# A minibinder for a LysR family substrate-binding domain

The target is a LysR family substrate-binding domain-containing protein from Actinomycetes.

Target sequence: MTGSETSPSFRLAYVPGVTPTKWVRTWNERLPDIPLTLVPVTPAEAPAVLRDGGADAGLVRLPVDRTYFSAIPLYTETTVVVAPKDHLVAAADEVTAEDLADDIVLHPLDDVLAWEQRPGLPARERPATTADAIELVAAGIGLLVVPQSLARLHHRKDLTYRPVVEAPESGVALAWPEERTTDMVEDF

Starting binder: MSYKELKEKFAEEFIKFRKKAGGDNPEEGFEEQFKKYEPYFNSIDKKIYKRFYNIFEIAVIIYKEANQ

Here is the predicted structure of the unmutated complex.
Amino acid sequence: MTGSETSPSFRLAYVPGVTPTKWVRTWNERLPDIPLTLVPVTPAEAPAVLRDGGADAGLVRLPVDRTYFSAIPLYTETTVVVAPKDHLVAAADEVTAEDLADDIVLHPLDDVLAWEQRPGLPARERPATTADAIELVAAGIGLLVVPQSLARLHHRKDLTYRPVVEAPESGVALAWPEERTTDMVEDF
Amino acid sequence: MSYKELKEKFAEEFIKFRKKAGGDNPEEGFEEQFKKYEPYFNSIDKKIYKRFYNIFEIAVIIYKEANQ
């Protein structure tokens, strides 16, 4: 029977690149009587899923709309450049944004990094997604700068990645709808 | 565990988490968000209190494991 399964569980949404497996294991060890249910979401879906009660909280990338959401920053990720294994970038342990100045650096429409000034040379067109950008990098058309977790998610044996120092970092936060609590205090 | 003991444990862990999280962030941090919910702990539905307890617990787990 499944009539109360959602009532006692904690439903946790998460976006691509976040890998909650080890945290779920720790949760189950500490709180065995409270099931933790994972809800994978895209970044575009996450605000609606949280607002509409499809999950109790979500692991999302900063920034979040603080008008509607509370957020706890939990960790940041190294920013990396993804390149073919035979690219000169692969010969270094790390690079700067200036080191990329003569390279085409792709800027997909779903980019999550908040650059003040984008590194490298722009491509004529922006790829629709990070996955599309990865295909172009693999074809030798430009480089891609992303959080390390997205580089790992889209890994290929012909690609590698290196840290980009002084780049914007990607922050991951736990977020949930804020204004319901304020309304409940006022209603009591 | 009694409800009173749960509240005391929750407050204790929240203080530890706040100290560990580096507490001087000018943005609204975990402590500020938790304070917004604190008035409900003594008067609200146990389901609502449990939800925020779960939020606290998962935040502590992730923060500690991601920053070790």
């Amino acid at each position: 029977m499944t009539g109360s399964e959602t009532s006692p569980s904690f439903r946790l949404a998460y976006v691509p690149g976040v890998t909650p497996t080890k945290w779920v294991r720790t949760w189950n060890e500490r709180l065995p009587d409270i099931p933790l249910t994972l809800v994978p979401v895209t970044p575009a879906e996450a605000p609606a899923v949280l607002r509409d009660g499809g999950a109790d909280a979500g692991l999302v990338r900063l920034p979040v709309d603080r008008t509607y959401f509370s957020a706890i920053p939990l960790y940041t990720e190294t920013t990396v450049v993804v390149a073919p294994k035979d690219h000169l970038v692969a010969a270094a342990d790390e690079v700067t944004a200036e080191d990329l100045a003569d390279d085409i650096v792709l800027h997909p429409l779903d980019d999550v990094l908040a650059w003040e000034q984008r590194p490298g040379l722009p491509a004529r067109e922006r790829p629709a997604t990070t996955a599309d950008a990865i295909e172009l990098v693999a074809a030798g058309i430009g480089l891609l700068v992303v959080p390390q977790s997205l580089a790992r998610l889209h890994h290929r044996k012909d690609l590698t990645y290196r840290p980009v120092v002084e780049a914007p970092e990607s922050g991951v936060a736990l977020a949930w709808p804020e204004e319901r609590t304020t309304d409940m205090v006022e209603d009591f | 565990m009694s409800y009173k003991e749960l509240k005391e444990k929750f407050a204790e862990e929240f203080i530890k988490f706040r100290k560990k999280a580096g507490g001087d962030n000018p943005e609204e941090g975990f402590e500020e968000q938790f304070k917004k919910y604190e008035p409900y702990f003594n008067s609200i539905d146990k389901k609502i209190y449990k939800r925020f307890y779960n939020i606290f617990e998962i935040a502590v787990i992730i923060y500690k494991e991601a920053n070790q």

All structures and binding effects here are predicted; none are measured.

## Around target W27 and W176

Candidate 1 changes N to E at position 25, N to S at 42 and E to H at 57. Neither loop asparagine steadily contacts the target, while E57, in binder helix 3, rests against target W27 and L31. What happens to target engagement?

Result: Probably stronger engagement, and all three mutations carry forward. H57 keeps the same neighbours, and the loop positions still lack steady contacts. Binder R51 moves its hydrogen bond from the backbone of target D56 to that of P177. Removing a charge beside hydrophobic residues may help, but no mutation can be credited alone.

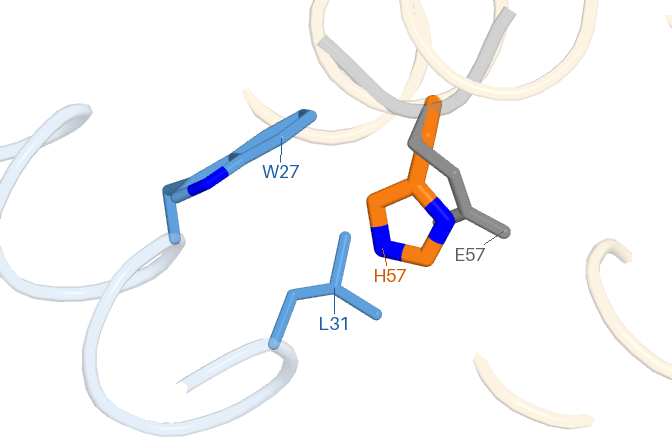
E to H at position 57, with the old side chain gray, the new one orange, and target W27 and L31 blue. Dashes in these pictures mark polar contacts in a single prediction; the text counts only contacts that most of the models share.

Candidate 2 changes K to E at position 7 and E to F at 27. K7, in helix 1, hydrogen-bonds to target S70, touches W176 and forms a salt bridge with E178. E27, in helix 2, pairs with target R30. Is this a stronger binder, a weaker binder, or no change?

Result: Essentially no predicted change, so candidate 1 stays. Both salt bridges disappear, but E7 hydrogen-bonds to target S70 and W176, and F27 lies against target R30. Neither bridge seems essential, though opposing effects could cancel.

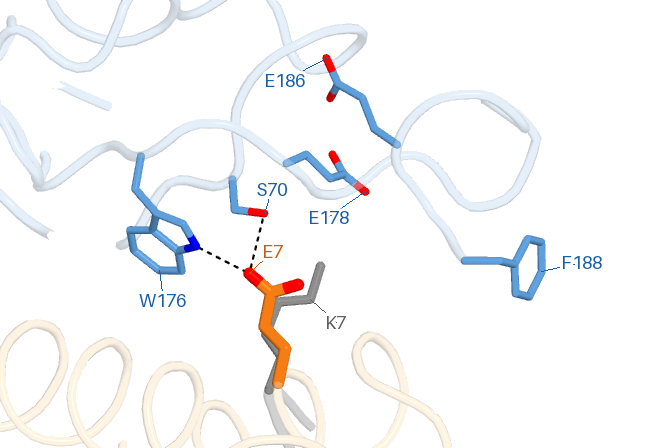
K to E at position 7, with target S70, W176 and E178.

Candidate 3 changes K to Q at position 4, H to M at 57 and I to L at 58. K4 has no steady partner, H57 touches target W27 and L31, and I58 meets target F10, W27 and L174. Would binding suffer?

Result: No, binding is predicted to improve, making this the best design so far. Q4 and binder Y3 gain hydrogen bonds to target E178. M57 retains target L31, while L58 adds target L12. Leucine may fit this hydrophobic patch better, though the new polar contacts could matter as much.

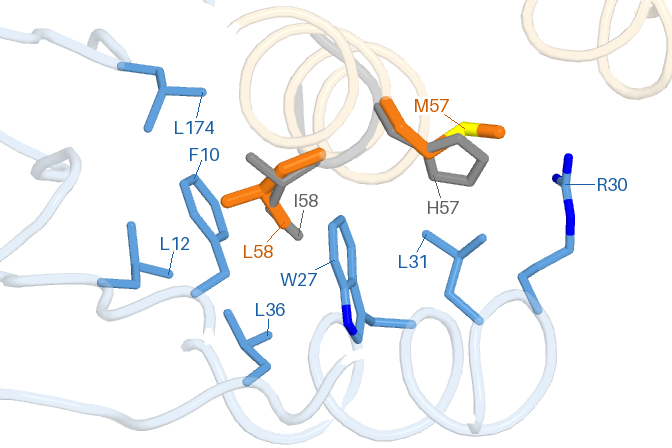
I to L at position 58 and H to M at 57, with target F10, L12, W27, L31 and L174.

## The two ends of the binder

Candidate 4 changes Y to L at position 3, F to Y at 52 and N to P at 54. Y3 hydrogen-bonds to target W176 and E178, F52 leans on target W176, and N54 touches target F10 and W27. What is the consequence for engagement?

Result: Probably weaker engagement, so candidate 3 stays. The binder shifts, and L3 touches target T181 instead, while positions 52 and 54 keep their partners. Leucine cannot supply tyrosine's side-chain hydrogen bonds, and proline may strain helix 3.

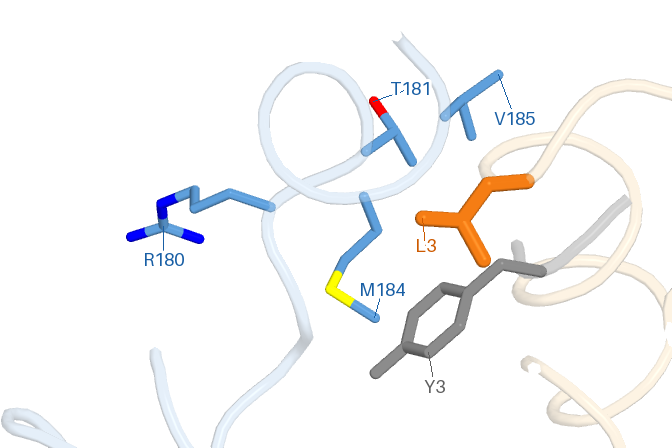
Y to L at position 3, with the old binder overlaid on the new pose near target T181 and M184.

Candidate 5 changes K to N at position 7 and A to V at 66. K7 contacts target S70, W176, E178 and F188, and A66 sits against target Y75. Which bin fits: stronger, weaker or unchanged?

Result: A weaker predicted binder, which is set aside. V66 adds target W23, but N7 keeps only target W176, and binder Y3 loses its hydrogen bonds. Asparagine may be too short to hold this network together. Binder K64 also approaches target R30, possibly causing repulsion.

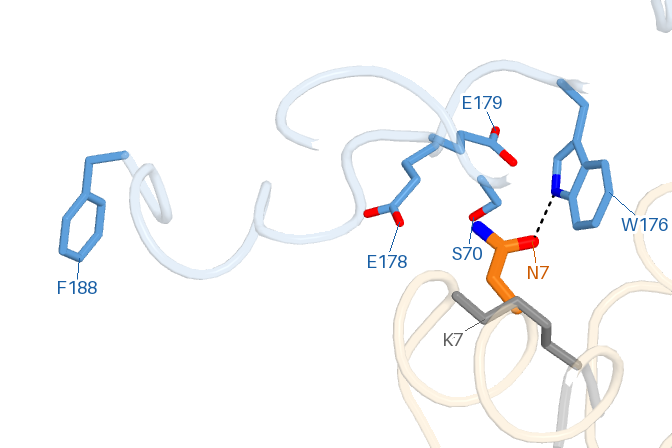
K to N at position 7, with target S70, W176, E178 and F188.

Candidate 6 changes A to G at position 21 and E to D at 65. A21 lies in a loop without steady target contact, while E65 touches target W23 and hydrogen-bonds to T26. If these mutations were made, would binding suffer?

Result: No, modelled binding improves, and this becomes the best design so far. D65 forms a salt bridge with target K22 and a hydrogen bond to W23, suggesting that the shorter acid is better placed. G21 has no steady partner but could contribute through loop geometry.

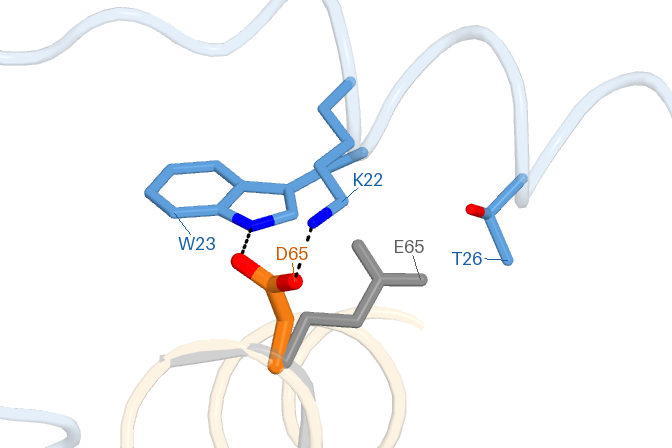
E to D at position 65, with target K22, W23 and T26.

## Around target Y75 and E178

Candidate 7 changes R to F at position 51, I to Y at 62 and Y to L at 63. R51 hydrogen-bonds to the backbone of target P177, I62 nestles among target W23, L59, L74 and Y75, and Y63 touches target L74. How does engagement respond?

Result: Probably much weaker engagement, so candidate 6 stays. The binder cannot be placed reliably, leaving its contacts unknown. Tyrosine may be too bulky at 62, although either other mutation could contribute.

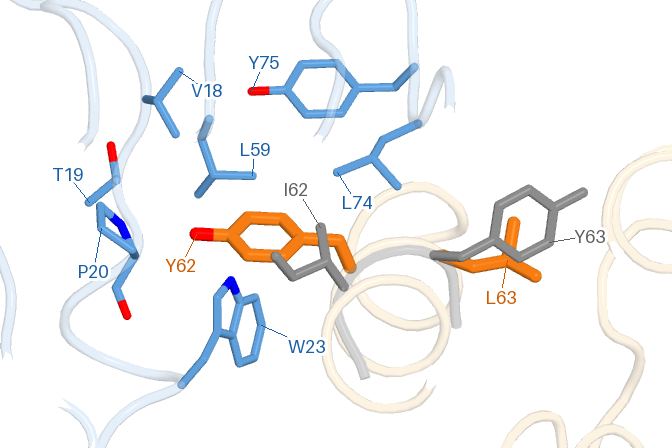
I to Y at position 62 and Y to L at 63, with target W23, L59, L74 and Y75.

Candidate 8 changes Y to L at position 3, K to N at 7 and F to Y at 52. All three original residues contact target W176, and Y3 and K7 also engage target E178. Is the binder stronger, weaker or unchanged?

Result: A far weaker binder is predicted, and the mutations are dropped. L3 touches target M184, N7 retains only target S70, and Y52 stays on target W176. Binder Q4 and R51 also lose hydrogen bonds. The likely cost is the unravelling of polar contacts around target E178.

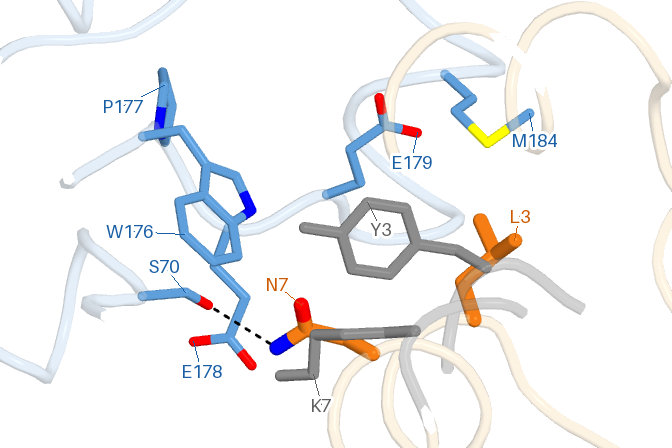
Y to L at position 3 and K to N at 7, with target S70, W176, E178 and M184.

Candidate 9 changes K to N at position 7 and R to Q at 18. K7 spans target S70, W176 and E178, whereas R18 has no steady partner. Would binding suffer?

Result: Yes, binding is expected to suffer, so candidate 6 stays. N7 only grazes target S70 and W176, and Q18 brushes target P73. Binder Y3 and Q4 lose their hydrogen bonds. Since glutamate is tolerated at 7 in candidate 2, reach may matter more there than positive charge.

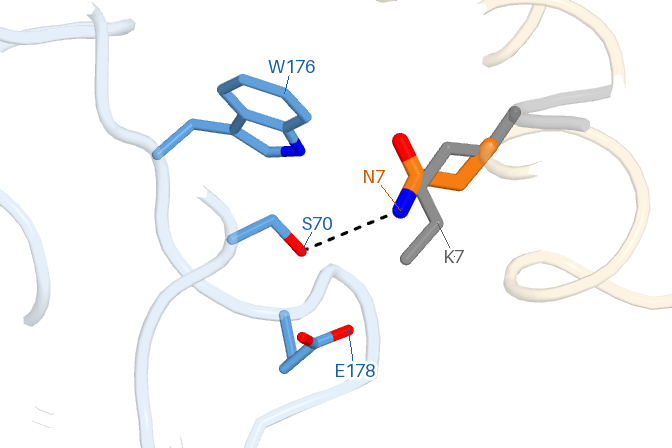
K to N at position 7, with target S70, W176 and E178.

Candidate 10 changes Y to A at position 3, I to L at 62 and A to V at 66. Y3 hydrogen-bonds to target W176 and E178, I62 contacts target W23, L59, L74 and Y75, and A66 also touches Y75. What follows for engagement?

Result: Probably much weaker engagement, and nothing carries forward. A3 has no steady contact, and L62 loses target Y75, which V66 retains. Binder Q4 and R51 lose hydrogen bonds too. Loosening both ends of the binder together may explain the large decline.

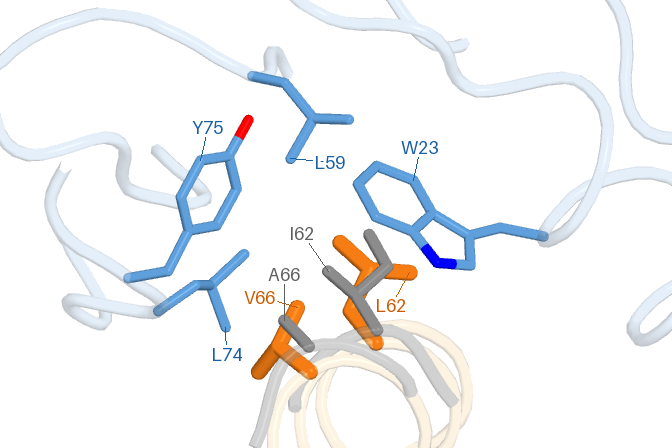
I to L at position 62 and A to V at 66, with target W23, L59, L74 and Y75.

## The patch around target F10

Candidate 11 changes Y to N at position 3 and I to F at 55. Y3 contacts target W176, E178 and E179, and I55 lies against target F10 and W176. Does this belong under stronger, weaker or unchanged?

Result: Far weaker in the prediction, so candidate 6 stays. F55 additionally reaches target A57 and M184, but the binder shifts. N3 has no lasting contact, and binder Q4 and K7 lose hydrogen bonds. The larger ring may displace the binder just as the loss of tyrosine loosens helix 1.

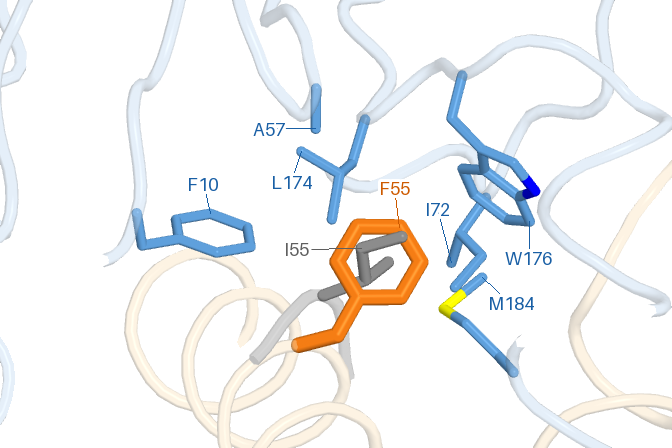
I to F at position 55, with target F10, A57, W176 and M184.

Candidate 12 changes Q to R at position 4, K to N at 7 and L to D at 58. Q4 and K7 both engage target E178, and L58 sits among target F10, L12, W27 and L174. Would these mutations harm binding?

Result: Yes, predicted binding suffers greatly, and they are discarded. No dependable arrangement of the complex emerges. Burying aspartate's charge among hydrophobic side chains is a plausible cause, perhaps compounded by asparagine at 7.

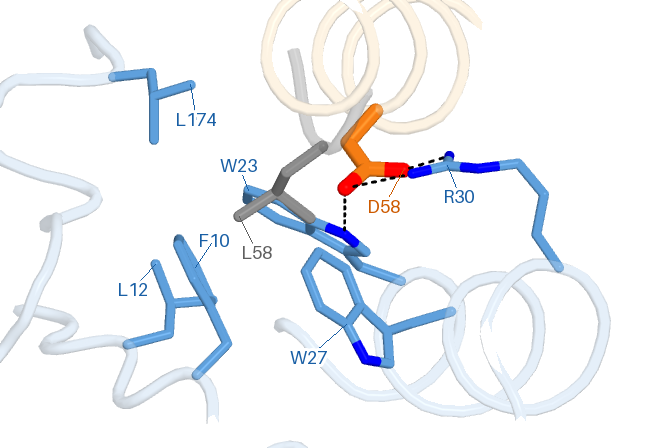
L to D at position 58, with target F10, L12, W27 and L174.

Candidate 13 changes E to Q at position 25, R to W at 51 and N to M at 54. In the best design so far, E25 forms a salt bridge with target R30, R51 bonds to the backbone of target P177, and N54 touches target F10, W27 and I34. What happens to engagement?

Result: Probably weaker engagement, so candidate 6 stays. W51 meets target F10, D56, W176 and M184 and hydrogen-bonds to T181, while M54 adds target F188. However, Q25 loses the salt bridge, and the bonds from binder positions 51 and 4 to target P177 and E178 disappear. The extra packing apparently fails to repay these losses.

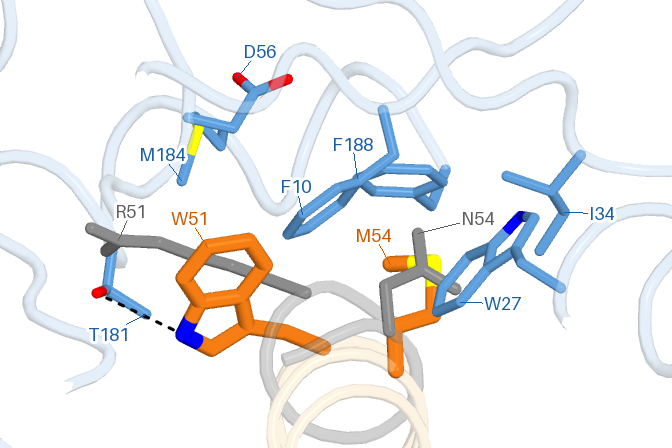
R to W at position 51 and N to M at 54, with target F10, W27, T181, M184 and F188.

Candidate 14 changes K to R at position 7, F to G at 14 and L to F at 58. K7 contacts target S70, W176 and E178, F14 covers target I72, and L58 meets target F10, L12, W27 and L174. Stronger binder, weaker binder, or no change?

Result: A much weaker predicted binder, which is not kept. R7 retains target S70 and E178, G14 loses contact, and F58 adds target W23 and L36. The binder moves, and its Y3 loses its hydrogen bonds. Phenylalanine may overfill the patch, while glycine may destabilize helix 1.

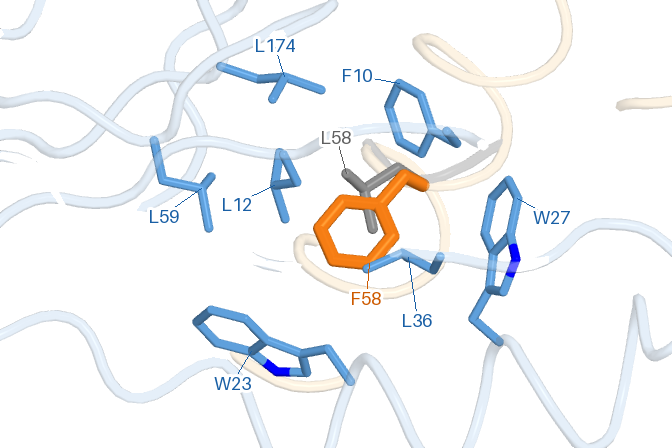
L to F at position 58, with target F10, L12, W23, W27, L36 and L174.

Candidate 15 changes Q to D at position 4, L to M at 58 and A to P at 59. Q4 hydrogen-bonds to target E178, L58 occupies the patch around target F10, and A59 touches target I72. Would binding suffer?

Result: Yes, computed binding falls sharply, so candidate 6 stays. The binder's placement is too uncertain for contacts to explain why. Proline may disrupt helix 3, and aspartate may repel target E178; methionine's own effect is unknown.

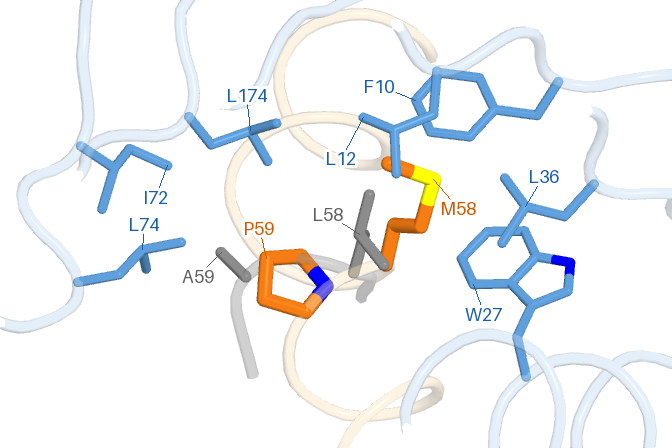
L to M at position 58 and A to P at 59, overlaid on the earlier design's pose with target F10, W27, I72 and L174.

Candidate 16 changes Q to H at position 4, N to V at 54 and M to Q at 57. Q4 bonds to target E178, N54 touches target F10, W27 and I34, and M57 only skims target W27, R30 and L31. How does engagement change?

Result: Probably weaker engagement, and the mutations are dropped. H4 preserves the bond to target E178, and Q57 rests on target L31. V54 loses target I34 and binder L58 loses target F10, so looser central packing may be responsible.

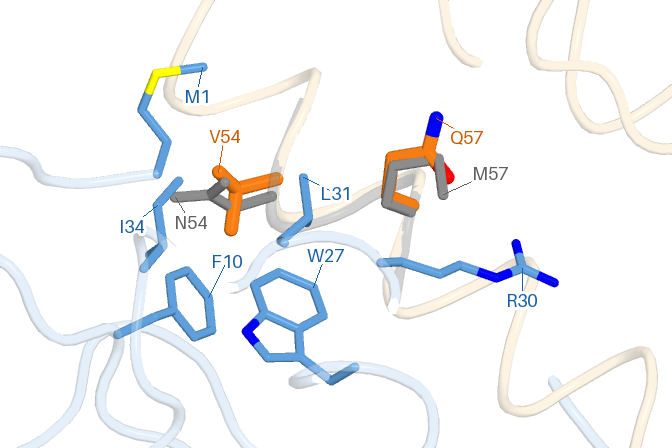
N to V at position 54 and M to Q at 57, with target F10, W27, L31 and I34.

## The whole interface

Candidate 6 is the best overall, with far better predicted binding than the start. It accumulates the mutations of candidates 1, 3 and 6.

Final binder: MSYQELKEKFAEEFIKFRKKGGGDEPEEGFEEQFKKYEPYFSSIDKKIYKRFYNIFMLAVIIYKDANQ

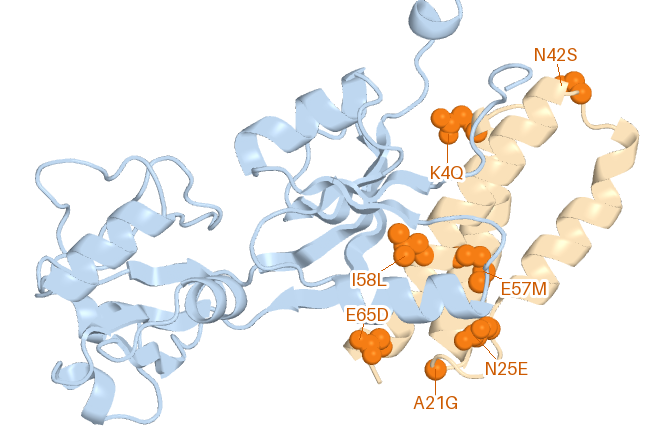
The final complex, with the target pale blue, the binder pale orange and side chains that differ from the start as orange spheres.

The predictions favor medium-sized aliphatic residues along helix 3: I55 against target F10 and W176, L58 among target F10, L12, W27 and L174, and I62 among target W23, L59, L74 and Y75. Alanines at 59 and 66 fit beside them.

Around this core, they favor polar partners. Binder Y3, Q4 and a long side chain at 7 together engage target S70, W176 and E178. Binder R51 reaches the backbone of target P177, and D65 pairs with target K22.

Because mutations always come in groups, individual preferences remain inferences. The predictions argue against replacing binder Y3, shortening position 7 to asparagine, burying a charge at 58, putting proline in helix 3, or placing aromatic rings at 55, 58 or 62, even where a ring adds contacts.